The target is the FeoA-like domain of a bacterial ferrous iron transporter protein, a small domain whose sequence is MTSLDRVEENGRARVVDIQGGWGIRGRLGQMGIHPGDLLTVRRCGALRGPILIEVHGFQVALGRGIARRILVEGVK

The binder is a nanobody, a single antibody domain that usually binds through three loops, CDR1 to CDR3. Its starting sequence is QVQLQESGGGLVQAGGSLRLSCVASGRNFSDSFMVWFRQAPGKERKFVAAIEGGATIYAESVKGRFTISRDNAKNTVHLQMNSLKPEDTAVYYCHSEDDRSGDFYWGKGTQVTVSS

Structure prediction before any mutation:
Amino acid sequence: MTSLDRVEENGRARVVDIQGGWGIRGRLGQMGIHPGDLLTVRRCGALRGPILIEVHGFQVALGRGIARRILVEGVK
Amino acid sequence: QVQLQESGGGLVQAGGSLRLSCVASGRNFSDSFMVWFRQAPGKERKFVAAIEGGATIYAESVKGRFTISRDNAKNTVHLQMNSLKPEDTAVYYCHSEDDRSGDFYWGKGTQVTVSS
């Protein structure tokens, strides 16, 4: 288990948990990001910069701070 | 209170250019994550471009045509849109995050209409 900001470009991962209050969970949920959802990292920098993911066929961009709160596990 | 305000939209012919601005107030947004999304009538919001620090990413459909940039002194992010196509017609929104509070901020949007 790791955080979304550490997933490699083109890596697939399943959301395990979202750290924080339920306001942040609700807002991420409105973007299609819930525990159990499958994400693909489409673009990311090695150390910093925005992270572009694909979830439910749609692209979502996140900052590194929010991405660190999204715990994931790798999938094939 | 944090506010984001977009401007620069309008009506333009295909092949033309527009420059959008997103002015933030209420806190310093230097180097913060900022993103442009767009929403066409009857469709879901789509990612356009994002910036965090000095790093940028673009949706494939706009890469090479749009450029996101920021002016930290003015607390402003810009979207330079070139070679506009009718498919770029949408309301364009800027958005940011505060990772400490978990708050998300949205602007009210600016209409871009590209005629054929």

Residues are numbered sequentially along each chain. The structures are computed, and every effect on binding described here comes from a prediction model, not from a laboratory test.

In the starting pose, binder F33 in CDR1 sits against the target's P50, A61, L62 and G63. In CDR2, binder A50 touches the target's P50, while E52 hydrogen-bonds to the backbone of the target's R64. In CDR3, binder E97 hydrogen-bonds to the backbone of the target's G63, and F104 lies among the target's R27, L28, M31 and I66. On the framework, binder E60 forms a salt bridge with the target's R43. This design is the first template; each round below starts from the current one.

## Round 1: A50L, I57V

Two CDR2 mutations enlarge one nonpolar side chain and trim another. Does the template tolerate them?

Prediction: the variant comes out far behind. In the template, binder A50 touches the target's P50, and I57 touches P50 and L52. The model finds no trustworthy pose for the variant, so its contacts cannot explain the loss, and neither mutation can be singled out. The template stays.

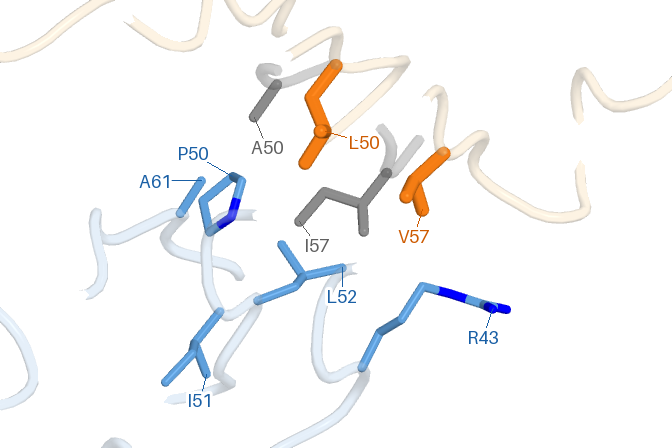
Binder mutations A50L and I57V near the target's P50, L52 and A61, with the old side chain in gray, the new one in orange and the target's residues in blue. Dashes in these pictures mark polar contacts in a single prediction; the text follows the consensus of the predictions, so the two can differ.

## Round 2: I51R, E52G, I57F, F104W

Three mutations fall in CDR2 and one in CDR3. What happens when a charge arrives, another leaves and two nonpolar side chains grow?

Prediction: this combination is strongly deleterious. The template's E52 hydrogen-bonds to the backbone of the target's R64, and glycine has no side chain to do so, which may contribute. F104 also starts with broad contacts, to the target's R27, L28, M31 and I66. Again no reliable pose emerges, so the blame cannot be divided. The template is unchanged.

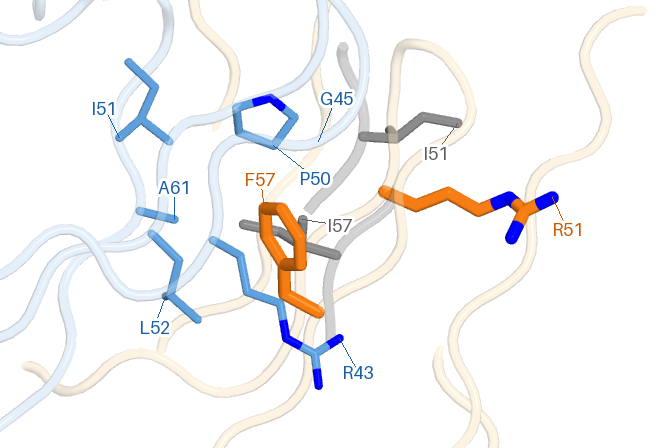
Binder mutations I51R and I57F near the target's R43, P50 and L52.

## Round 3: D99S

In CDR3, a charged side chain gives way to a small, neutral one. Is the charge needed?

Prediction: the mutation is neutral. Both D99 and S99 touch the target's G65 and make a backbone hydrogen bond to R69; serine also reaches I66. Since that hydrogen bond comes from the binder's backbone, it plausibly survives the change of side chain. The template keeps D99.

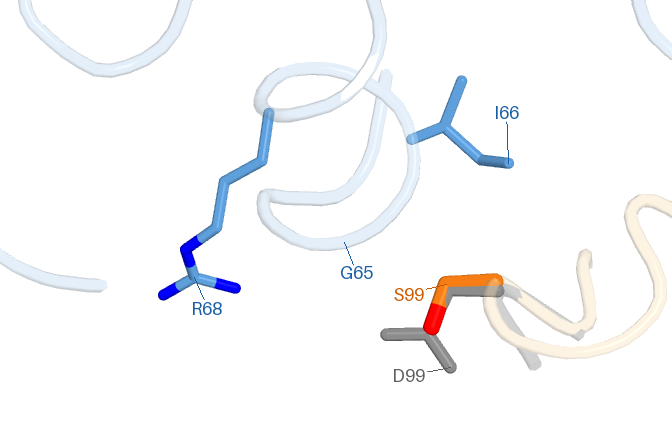
Binder mutation D99S near the target's G65, I66 and R68.

## Round 4: F33V

In CDR1, a large aromatic side chain becomes a small branched one. Does losing bulk cost binding?

Prediction: the smaller residue comes out ahead. V33 keeps the target's P50 and G63 but gives up A61 and L62. Nearby, binder V35 now touches A61, F47 makes a backbone hydrogen bond to Q59, and I57 reaches R43. Perhaps the smaller side chain lets its neighbors sit closer. F33V is carried forward in the new template.

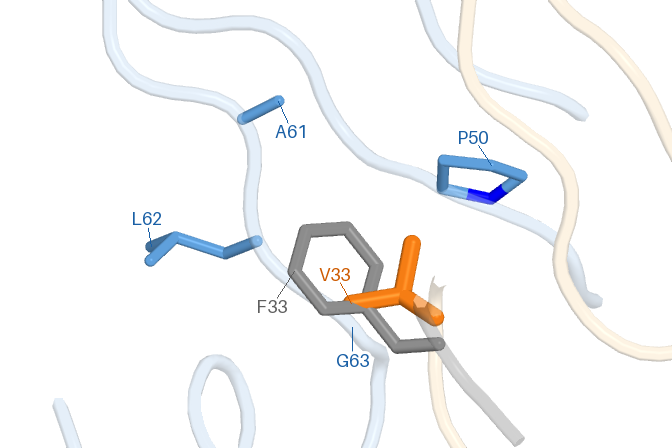
Binder mutation F33V near the target's P50, A61, L62 and G63.

## Round 5: V33T, I51V, D99Y, F104L

Mutations now touch all three CDRs, two of them in CDR3. Can these replacements work together?

Prediction: binding is far weaker. T33 keeps V33's contacts with the target's P50 and G63, and position 51 still only grazes P50. Y99 keeps G65 and the backbone hydrogen bond to R69 but loses I66. The largest shift is at position 104: phenylalanine touches L28, M31 and L62, leucine only R27. Leucine's smaller side chain may fill this nonpolar area less well, though the four effects are not separated. The template stays.

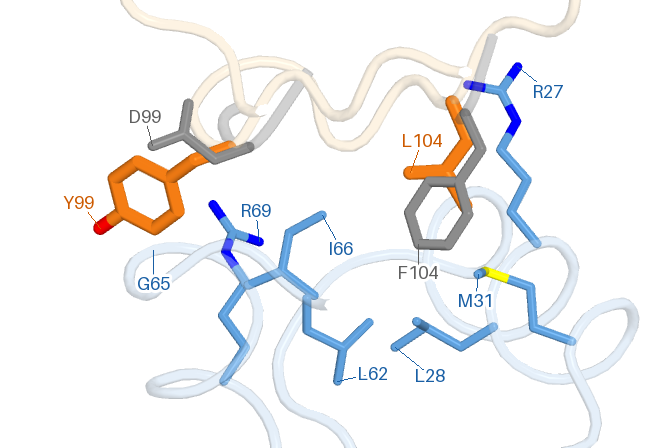
Binder mutations D99Y and F104L near the target's R27, L28, M31, G65 and R69.

## Round 6: F104S

Here position 104 in CDR3 changes alone, from a large aromatic residue to a small polar one. How much does the aromatic ring matter?

Prediction: the mutation weakens binding. F104 touches the target's L28, M31 and L62; S104 loses all three and merely grazes R27. Binder D99 gains a hydrogen bond to the backbone of G65, but E97 loses its own to G63. A small polar side chain probably cannot replace the nonpolar contact. F104 remains in the template.

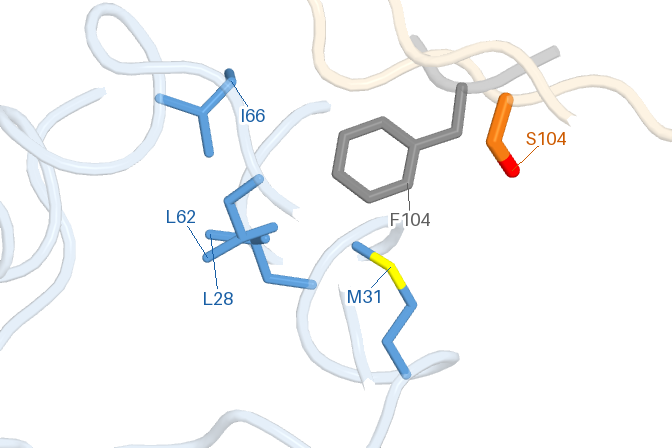
Binder mutation F104S near the target's L28, M31, L62 and I66.

## Round 7: E97D, D99E

Two acidic CDR3 residues trade identities, so the charge is conserved while the side-chain lengths change. Does that matter?

Prediction: the pair is beneficial. D97 keeps the hydrogen bond to the backbone of the target's G63 and its contact with I66, but loses L62. E99 keeps G65 and the backbone hydrogen bond to R69, but loses I66. Elsewhere, binder D103 now touches R27. These modest changes do not clearly explain the gain, nor show which mutation supplies it. Both enter the new template.

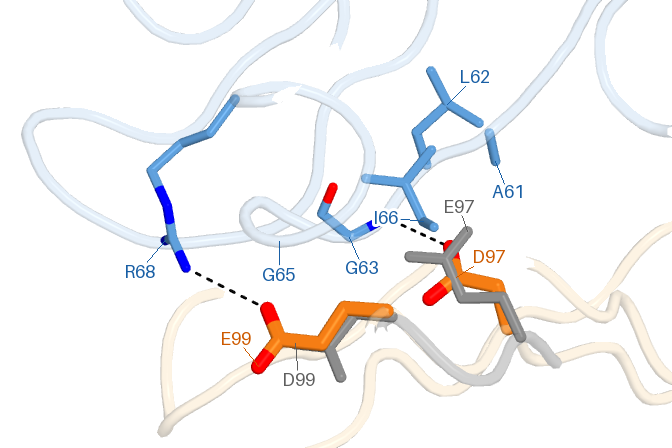
Binder mutations E97D and D99E near the target's L62, G63, G65 and I66.

## Round 8: V33L, G102T

One mutation lengthens a nonpolar side chain in CDR1; the other gives a CDR3 glycine a small polar side chain. Is more side chain better?

Prediction: this variant falls behind the template. L33 touches the same target residues as V33: P50, L62 and G63. T102 makes firmer contact with I24, but binder D103 loses R27 and F104 loses L62. Those CDR3 losses may outweigh the new contact, although the two mutations are not tested apart. The template does not change.

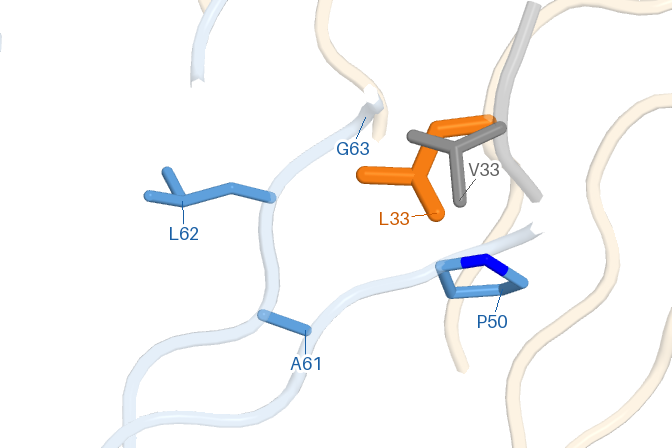
Binder mutation V33L near the target's P50, A61, L62 and G63.

## Round 9: N28T, V33F, D97E, F104I

Phenylalanine returns to position 33 and glutamate to 97, alongside N28T in CDR1 and F104I in CDR3. Do the older residues fit the newer template?

Prediction: the group is strongly deleterious. F33 regains the target's A61, and E97 adds a salt bridge with R27 while keeping its hydrogen bond to the backbone of G63. However, I104 keeps only R27, losing L28, M31 and L62, and binder V35 and F37 both lose A61. Position 28 has no steady contact either way. The loss of aromatic bulk at 104 may contribute, but the cause is not isolated. The template stays.

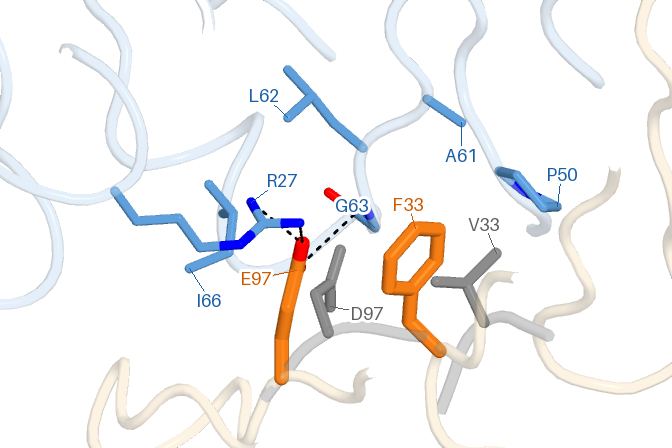
Binder mutations V33F and D97E near the target's R27, P50, A61 and G63.

## Round 10: A55D, T56I, G102L, D103R

CDR2 receives an acid and a nonpolar residue; CDR3 receives a leucine and swaps an acid for a base. Do these four help?

Prediction: together they strengthen binding. D55 forms a salt bridge with the target's R48, where A55 only grazed nearby residues. L102 touches G20, I24, I66 and R69 and makes a backbone hydrogen bond to R27. I56 has no steady contact, and R103 replaces a salt bridge to R27 with a like charge. The new salt bridge and nonpolar contacts plausibly outweigh that cost, but no single mutation earns the credit. All four join the new template.

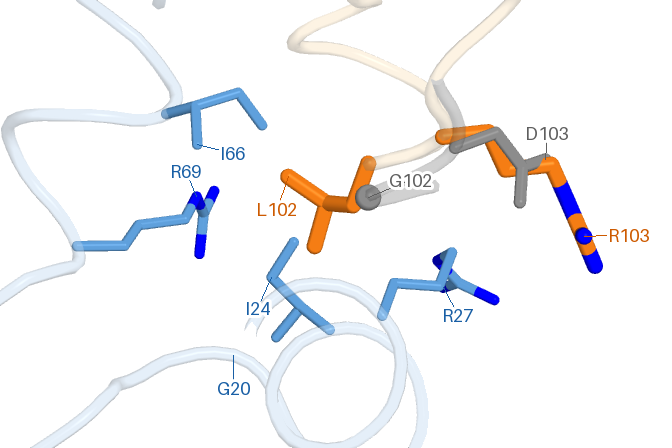
Binder mutations G102L and D103R near the target's G20, I24, R27, I66 and R69.

## Round 11: D55N, F104M

The CDR2 acid becomes its neutral amide, and the CDR3 aromatic becomes a flexible nonpolar chain. Are these close substitutes good enough?

Prediction: the double mutation weakens binding. N55 still touches the target's R48 and G49, but without a charge it cannot keep the salt bridge. M104 keeps L28 and M31 and gains I66, while losing I24, R27 and L62. Either change could matter. The template keeps D55 and F104.

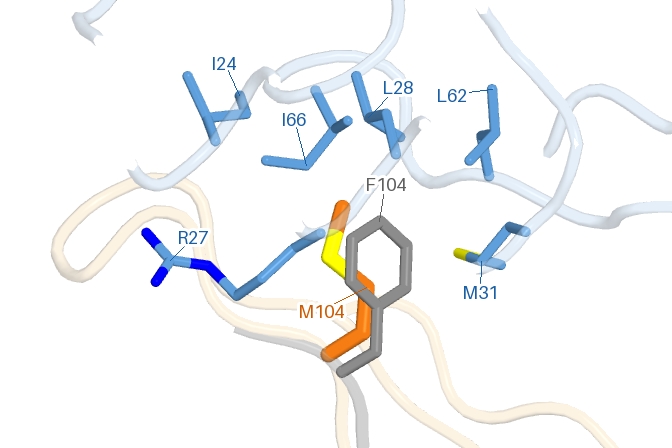
Binder mutation F104M near the target's I24, R27, L28, M31 and L62.

## Round 12: D55G, L102G

Glycine replaces one residue in CDR2 and another in CDR3. Can the loops manage without these side chains?

Prediction: the variant comes out behind. G55 loses the salt bridge with the target's R48, and G102 only grazes I24, R27 and I66. Binder E99 and S101 gain backbone hydrogen bonds to R69 and R27, but these apparently do not make up for the missing side chains. Which loss costs more remains open. The template is kept.

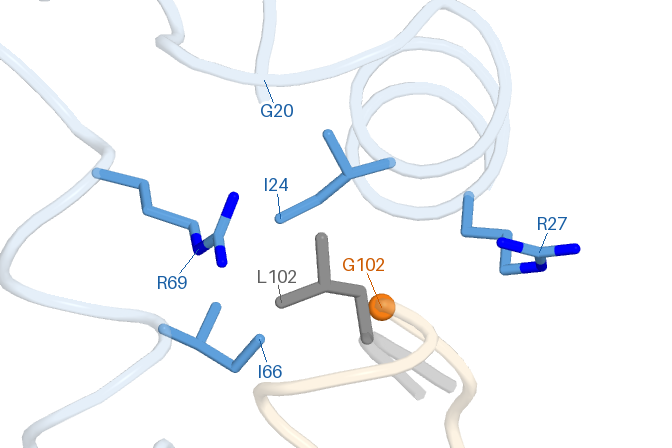
Binder mutation L102G near the target's G20, I24, R27, I66 and R69.

## Round 13: A50D, L102I

A small CDR2 residue becomes acidic, and a CDR3 leucine becomes its branched isomer. Will the interface accept both?

Prediction: binding is far weaker. The template's A50 touches the target's P50, and its L102 touches G20, I24, I66 and R69. With no dependable pose for the variant, its contacts cannot be compared. A charge beside proline may be unwelcome, but the pair does not isolate that effect. The template stands.

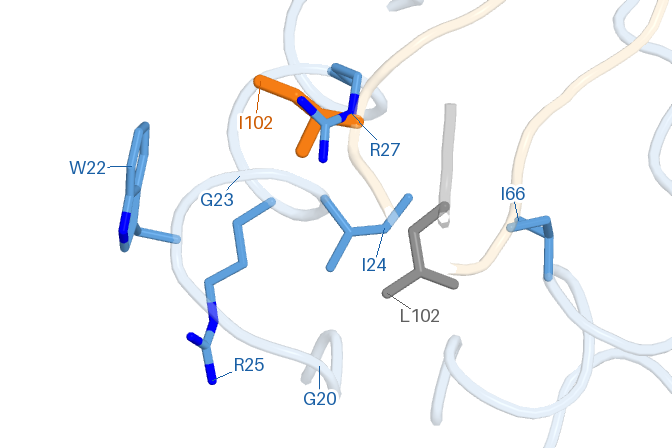
Binder mutation L102I, laid onto the earlier design's pose, near the target's G20, I24, R27 and I66.

## Round 14: D97Q

In CDR3, an acid becomes a longer, neutral amide. Is the negative charge essential here?

Prediction: the mutation is neutral. Q97 still hydrogen-bonds to the backbone of the target's G63 and adds A61, exchanging contact with I66 for L62. Meanwhile binder V33 loses P50, and F47 loses its backbone hydrogen bond to Q59. The retained hydrogen bond suggests that polarity may matter more than charge. D97 stays in the template.

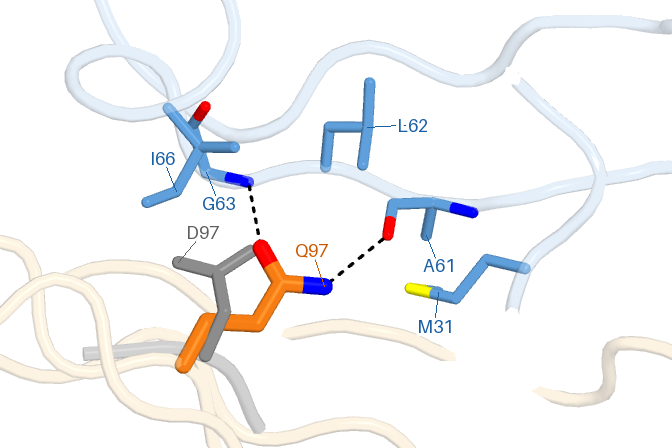
Binder mutation D97Q near the target's A61, L62, G63 and I66.

## Round 15: E52M, D97N, R103E, F104E

One CDR2 acid becomes nonpolar, while three CDR3 positions change polarity or charge. Does a salt bridge to R27 rescue the set?

Prediction: the combination is deleterious. E103 does gain a salt bridge with the target's R27. But M52 loses the hydrogen bond to the backbone of R64, N97 exchanges its hydrogen bond to G63 for one to A61, and E104 barely meets M31. A charged residue probably suits the nonpolar site around 104 poorly, though the contributions remain mixed. The template is unchanged.

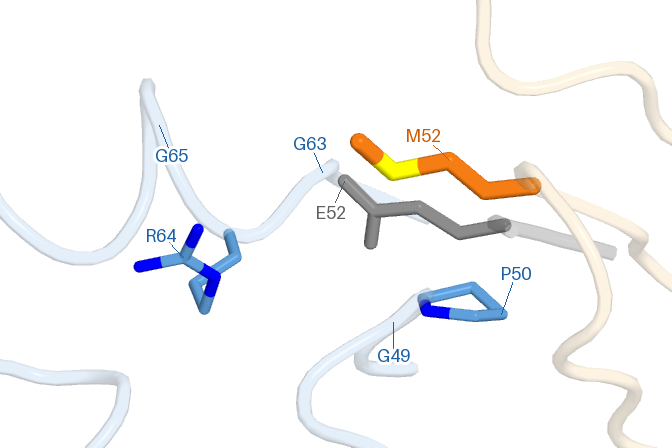
Binder mutation E52M near the target's G49, P50, G63 and R64.

## Round 16: A50L

The CDR2 enlargement from the first round returns, this time alone. Is the extra bulk acceptable?

Prediction: the mutation is strongly deleterious by itself. L50 still touches the target's P50, but binder F47 loses A61 and F104 loses I24. The larger side chain may crowd the interface and disturb its neighbors. The template keeps A50.

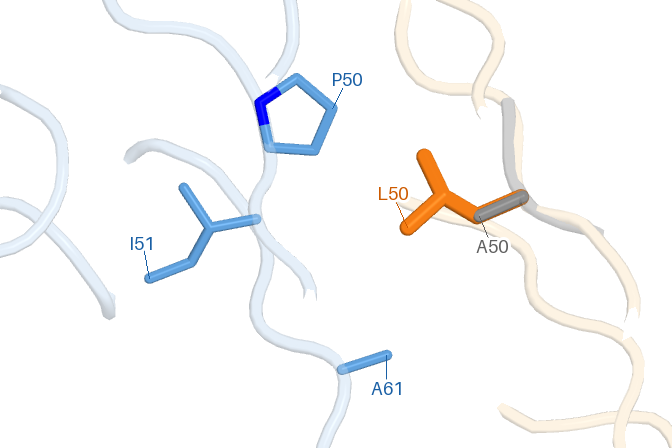
Binder mutation A50L near the target's P50, I51 and A61.

## The final design and what the target wants

The best design is the template from round 10, predicted to bind far more strongly than the start: QVQLQESGGGLVQAGGSLRLSCVASGRNFSDSVMVWFRQAPGKERKFVAAIEGGDIIYAESVKGRFTISRDNAKNTVHLQMNSLKPEDTAVYYCHSDDERSLRFYWGKGTQVTVSS

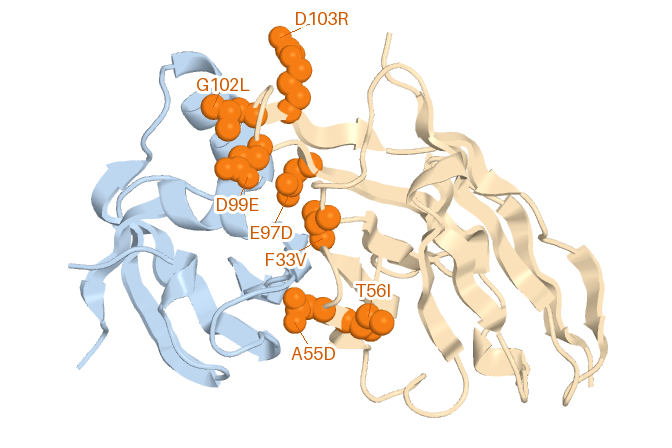
The whole final complex, with the target in pale blue, the binder in pale orange and the side chains that differ from the start as orange spheres.

The predictions favor a mostly nonpolar CDR3 contact edged with polar and charged ones. Binder position 104 wants a large aromatic: serine alone weakens predicted binding, and no other replacement helps in the combinations tried. Leucine at 102 covers the target's G20, I24 and I66, though its benefit is never isolated.

Position 33 favors valine over phenylalanine, while 50 should stay small, since leucine alone is very costly. At 97, a side chain that hydrogen-bonds to the backbone of the target's G63 works, charged or not. Position 99 is tolerant of serine in the starting design.

Acids at 52 and 55 appear useful, one reaching the backbone of the target's R64 and the other pairing with R48, but both were changed only in company. Avoid bulk at 50 and small or charged residues at 104, and be wary of removing the acids at 52 and 55.